Tuning a minibinder against a HEAT repeat protein

The target is a HEAT repeat domain-containing protein from Streptomycetaceae.

Target sequence: MAAAHDWARADVPWLAALGADVLADHPGPEALPGLVNELVGQWSAREWCGPDRTARRLARFGPDAAEAAPCLRRFWLHTPHSYERTAYLRALAAIDRDGLEHLYAESLWDCEETTRLLGIASAPTGPETLGRIAVLRDDPMETPEVRAAARTRLAAPTGSG

Starting binder: MEIVLRSGNREIRIRAEGELLLVEYSNGGSAPRRFRFYELEGREPSSEDLREIAEKLAEKVEGIEEEDILDAIEEVAEEILESLESR

All structures and binding changes here come from a computer model judging predicted interfaces, and none is measured.

1. Q: What happens on mutating the binder's glutamate 39 to asparagine, in a loop? A: Predicted binding is essentially unchanged. Either side chain only grazes the target's His78, so the lost charge probably has little to act on. The starting design remains the parent, the best design so far.

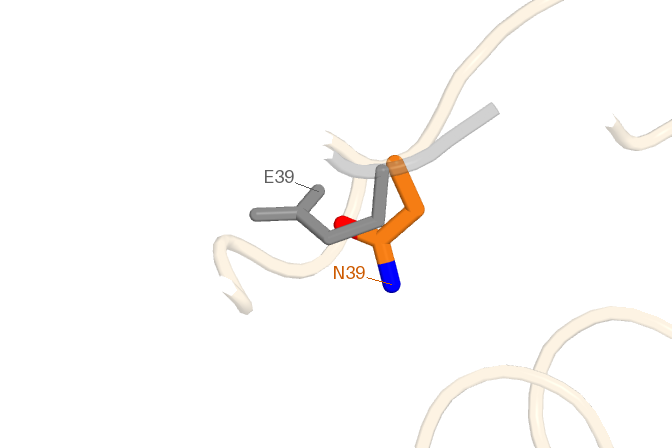
Glutamate 39 to asparagine, with the old side chain gray and the new one orange; target residues, blue in these close-ups, are too distant to appear here. Throughout, dashed lines are the polar contacts of just the one model drawn; only those that persist from model to model count as bonds in the text.

2. Q: What about its loop neighbor, leucine 40 to glutamate? A: This variant is predicted to bind better and becomes the parent. Leu40 has no lasting contact with the target, whereas Glu40 rests against the target's His78. A long polar side chain plausibly suits this histidine better than a greasy one.

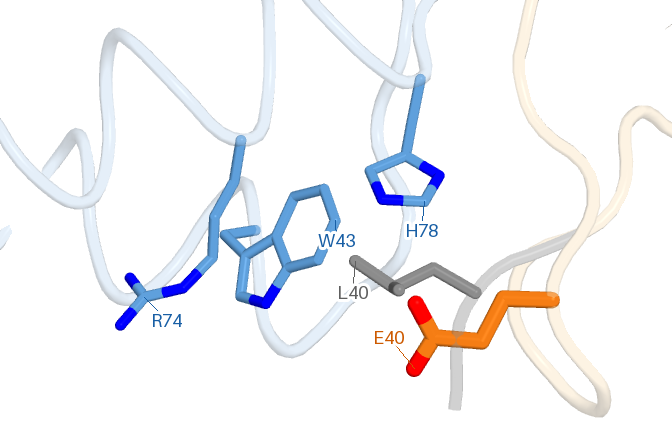
Leucine 40 to glutamate, with target Trp43, Arg74 and His78.

3. Q: How does phenylalanine 35 to leucine fare, in strand 4? A: Predicted affinity decreases, and the parent stays. Phe35 lies against the target's Ser82 and Cys111, but leucine reaches only Cys111. The binder's Ala31 also loses its packing with target Asp139. The smaller side chain seems unable to fill the ring's space.

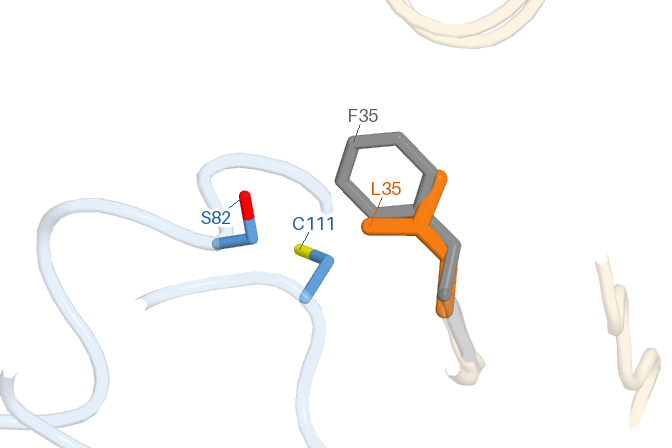
Phenylalanine 35 to leucine, with target Ser82 and Cys111.

4. Q: On the same strand, what follows from arginine 33 to aspartate? A: The variant comes out far behind in the prediction and is dropped. Arg33 forms a salt bridge with the target's Glu142 and leans on its Arg116 despite their like charges. With aspartate, the model cannot place the binder reliably. Reversing the charge probably turns attraction to Glu142 into repulsion.

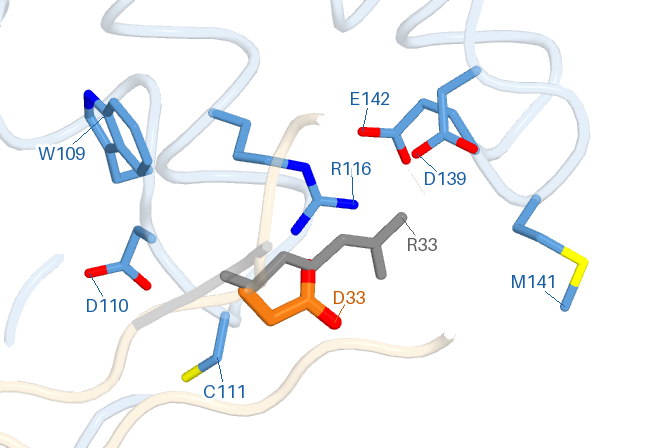
Arginine 33 to aspartate, laid onto the parent's pose, with target residues including Arg116, Asp139 and Glu142.

5. Q: And arginine 33 to tyrosine? A: This is predicted to impair binding severely, so Arg33 stays. Tyrosine touches the target's Cys111 and Arg116 but cannot make the salt bridge to Glu142. The binder's Phe35 also leaves target Ser82, while its Asp49 and Ile53 leave target Pro80. Both replacements suggest that bulk alone is not enough here and that the positive charge matters.

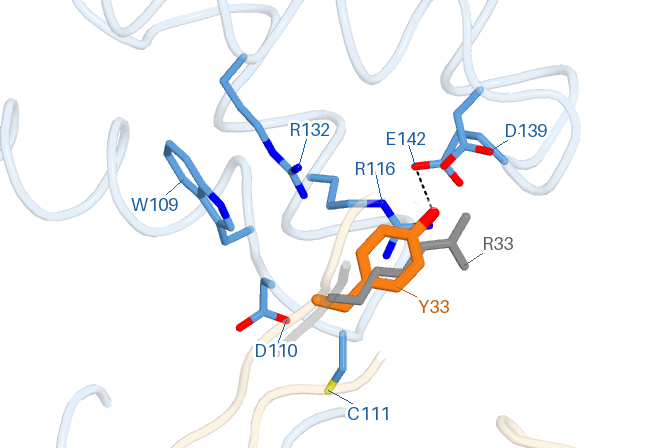
Arginine 33 to tyrosine, with target residues including Cys111, Arg116 and Glu142.

6. Q: What does glycine 28 to glutamate do, in the loop before strand 4? A: Predicted affinity increases, and this variant becomes the parent. Gly28 skims the target's Met141, and Glu28 makes no persistent contact, so local contacts do not explain the gain. The effect may be indirect: the binder's Lys60 gains a hydrogen bond to the backbone of target Cys111, and its Arg43 and Asp49 settle against target Arg46 and His81, though some packing elsewhere is lost.

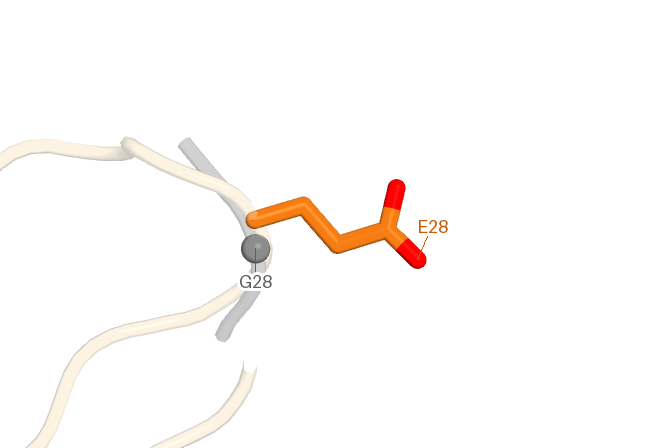
Glycine 28 to glutamate, with no target residue near enough to draw.

7. Q: What comes of asparagine 9 to aspartate, in another loop? A: The prediction hardly moves, and the parent is kept. Neither residue engages the target, so the added charge has no evident partner.

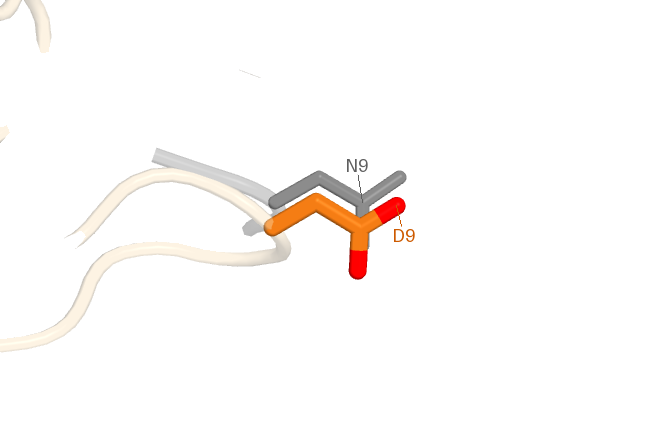
Asparagine 9 to aspartate, with no target residue within drawing range.

8. Q: What if arginine 36 to tyrosine and phenylalanine 37 to leucine, in strand 4, join isoleucine 53 to tryptophan in helix 1? A: The trio is predicted to destabilize the complex greatly and is discarded. In the parent, Arg36 forms a salt bridge with the target's Glu106 and hydrogen bonds to the backbone of its Trp76 and Leu77, while Phe37 and Ile53 press on its Pro80. The variant has no dependable binding position. Lost polar contacts and a poorer fit around the proline are both plausible causes, and the trial cannot separate them.

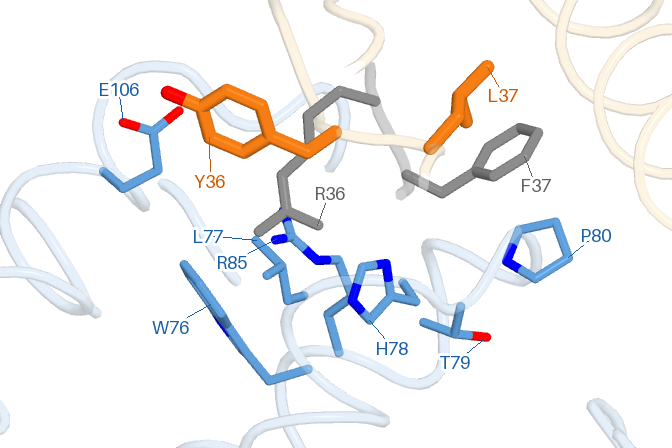
Arginine 36 to tyrosine and phenylalanine 37 to leucine, with target residues including Trp76, Pro80 and Glu106.

9. Q: How do two loop mutations, proline 32 to leucine and glutamate 40 to isoleucine, combine with lysine 60 to arginine in helix 1? A: The variant is predicted to bind much worse, leaving the parent in place. Leu32 keeps the backbone hydrogen bond to target Arg132, and Arg60 adds a salt bridge to target Glu112. But Ile40 gives up light contact with target Trp43 and His78, and the binder's Arg36 and Phe35 slip off target Trp76 and Pro80, respectively. No one mutation can be blamed, but a new salt bridge clearly does not guarantee a predicted gain.

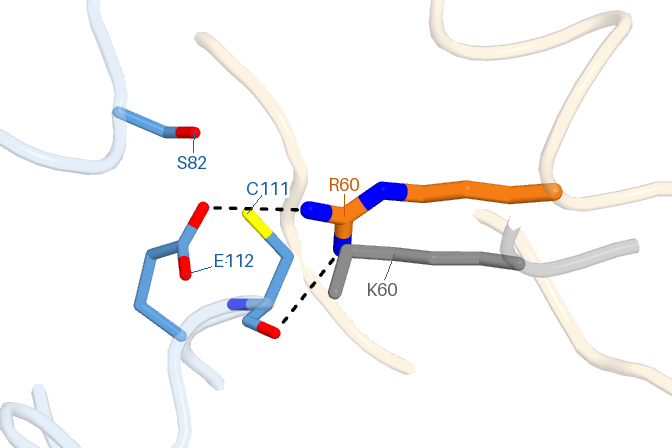
Lysine 60 to arginine, with target Ser82, Cys111 and Glu112.

10. Q: In strand 3, what is the effect of tyrosine 25 to methionine? A: Predicted affinity decreases sharply, so Tyr25 is retained. Both residues touch the target's Cys111, yet farther off the binder's Arg43 loses target Trp43 and its Asp49 loses packing with target His81. The rigid ring may brace the binder in a way that flexible methionine cannot, though the local contact does not show this.

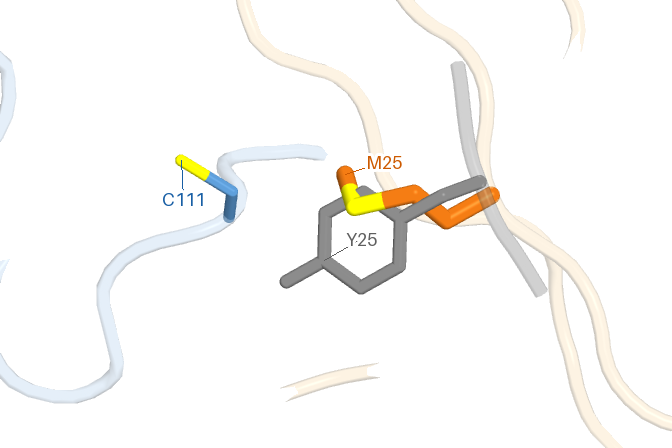
Tyrosine 25 to methionine, with target Cys111.

11. Q: Back in strand 4, how does tyrosine 38 to aspartate do? A: It comes out far behind in the prediction and is set aside. Aspartate still touches the target's Leu77 and His78, but the backbone-to-backbone hydrogen bond with Leu77 disappears. The binder's Gly42 and Arg43 also lose hydrogen bonds to target Arg46 and Trp43. Short aspartate is a poor strand former, which may unsettle this stretch.

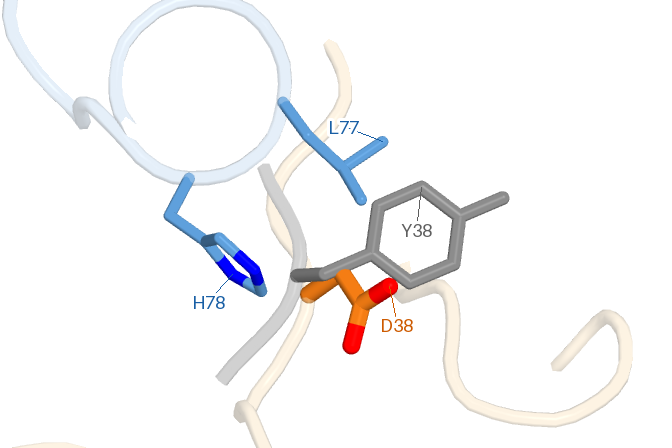
Tyrosine 38 to aspartate, with target Leu77 and His78.

12. Q: What about glutamate 40 to aspartate, the same charge on a shorter side chain? A: The variant is predicted to bind worse, and Glu40 stays. Asp40 gains a salt bridge to the target's Arg46 and sits against its His78, but the binder's Gly42 and Arg43 lose their hydrogen bonds to target Arg46 and Trp43. Perhaps the shorter reach pulls the loop out of position.

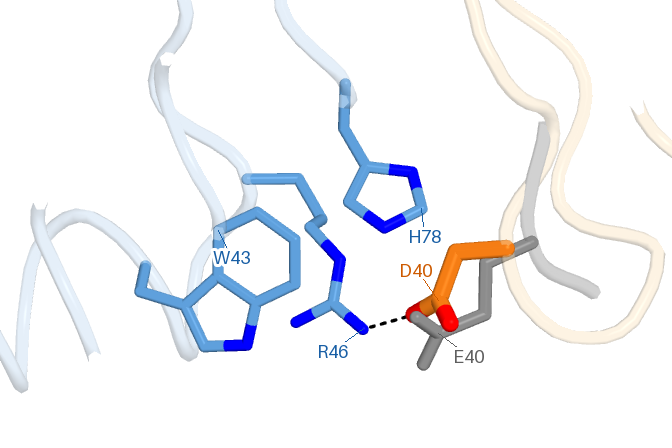
Glutamate 40 to aspartate, with target Trp43, Arg46 and His78.

13. Q: What results from arginine 34 to phenylalanine, phenylalanine 35 to glutamate and tyrosine 38 to asparagine, all in strand 4? A: Together they are predicted to impair binding drastically and are not kept. In the parent, Arg34 pairs its backbone with target Trp109 and Cys111, Phe35 nestles among target Pro80, Ser82 and Cys111, and Tyr38 pairs with target Leu77. The model finds no convincing arrangement for the variant. Burying a charge at 35 could be costly, but the mutations share the outcome.

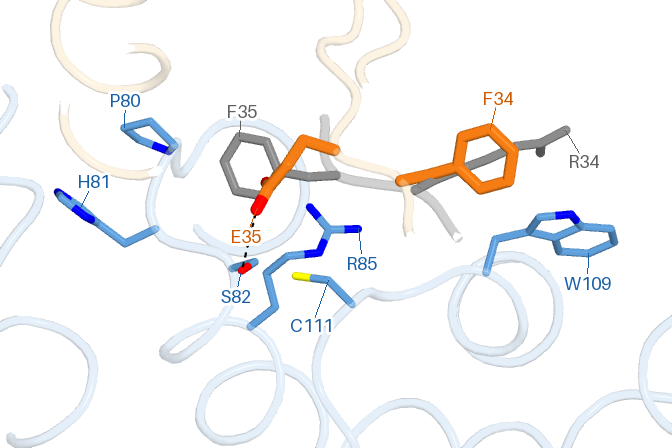
Phenylalanine 35 to glutamate and arginine 34 to phenylalanine, with target residues including Pro80, Ser82, Trp109 and Cys111.

14. Q: How do phenylalanine 37 to tyrosine and tyrosine 38 to phenylalanine fare alongside aspartate 49 to tyrosine in helix 1? A: Predicted binding stays about level, so the parent stands. Tyr37 keeps contact with the target's Pro80. Tyr49 trades target His81 for Trp48 and a hydrogen bond to the His78 backbone. Phe38 loses the backbone pairing with target Leu77, and several contacts with target Cys111 vanish. Gains and losses appear to cancel.

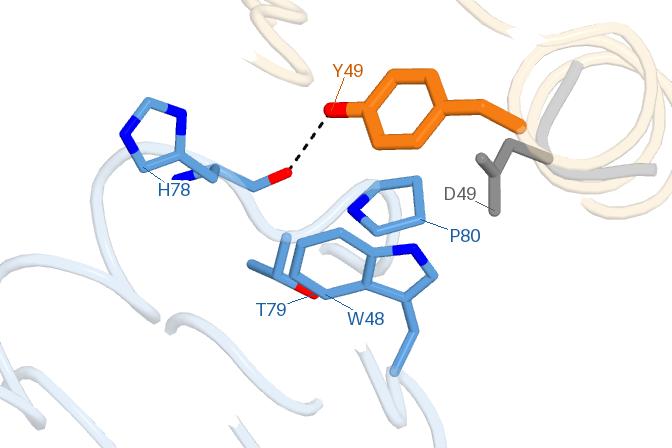
Aspartate 49 to tyrosine, with the old binder laid onto the new pose, beside target Trp48, His78, Thr79 and Pro80.

15. Q: What about phenylalanine 37 to tyrosine, tyrosine 38 to glutamate and glutamate 39 to isoleucine? A: This set is predicted to stabilize the complex, and all three mutations pass into the new parent. Tyr37 spreads across the target's His78, Thr79 and Pro80. Glu38 preserves the backbone pairing with target Leu77 that aspartate lost, suggesting that a negative charge is tolerated on a longer side chain. Ile39 merely brushes target His78, while the binder's Glu40 gains a salt bridge to target Arg46. The binder's Phe35 loses some packing, and credit for the net gain belongs to the set.

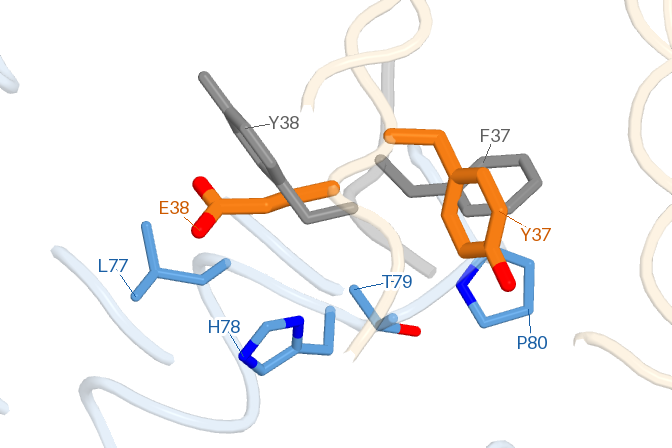
Phenylalanine 37 to tyrosine and tyrosine 38 to glutamate, with target Leu77, His78, Thr79 and Pro80.

16. Q: What happens with the loop mutations glutamate 28 to arginine and alanine 31 to proline, plus arginine 36 to isoleucine? A: Predicted affinity decreases steeply, and the parent is retained. Arg28, like glutamate, only skims the target's Met141. Pro31 touches target Val135 and Asp139 but lacks the backbone NH for a hydrogen bond to Asp139. Ile36 meets target Glu106 without a salt bridge, and the binder's Glu40 loses its bridge to target Arg46. New polar contacts elsewhere apparently do not compensate, though no single cause is isolated.

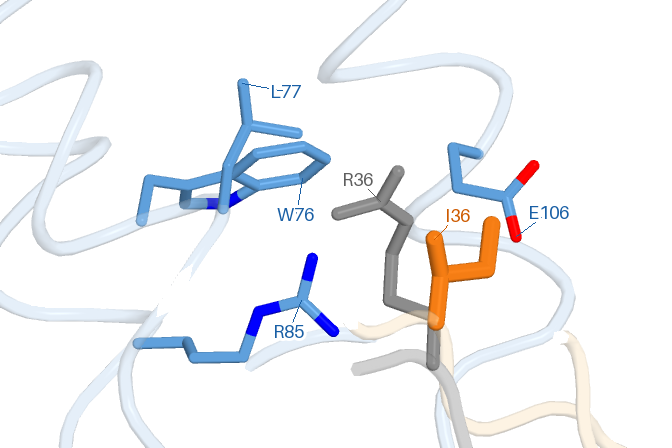
Arginine 36 to isoleucine, with target Trp76, Leu77, Arg85 and Glu106.

The best design is that of trial 15, carrying Glu28, Tyr37, Glu38, Ile39 and Glu40. It is predicted to bind far better than the starting binder, with a confidently modelled interface.

Final binder: MEIVLRSGNREIRIRAEGELLLVEYSNEGSAPRRFRYEIEEGREPSSEDLREIAEKLAEKVEGIEEEDILDAIEEVAEEILESLESR

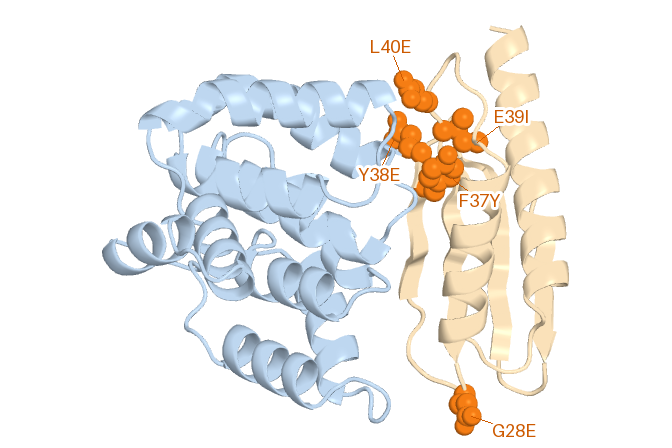
The final complex, with the target pale blue, the binder pale orange and side chains that differ from the start as orange spheres.

The predictions favor a binder whose strand 4 carries the interface, pairing its backbone with target Trp109 and Cys111 at position 34 and with target Leu77 at position 38. Along it, they favor arginine at 33 for target Glu142, phenylalanine at 35 for target Ser82 and an aromatic ring at 37 for target Pro80. Arginine at 36 for target Glu106 also looks worth keeping, though it is only replaced in combinations. Off the strand, they favor tyrosine at 25, glutamate at 28 for unclear reasons, and glutamate at 40 beside target Trp43, Arg46 and His78. Binder positions 9 and 39 look tolerant. The predictions argue against removing the positive charge at 33, giving up the rings at 25 and 35, or placing short aspartate at 38 or 40.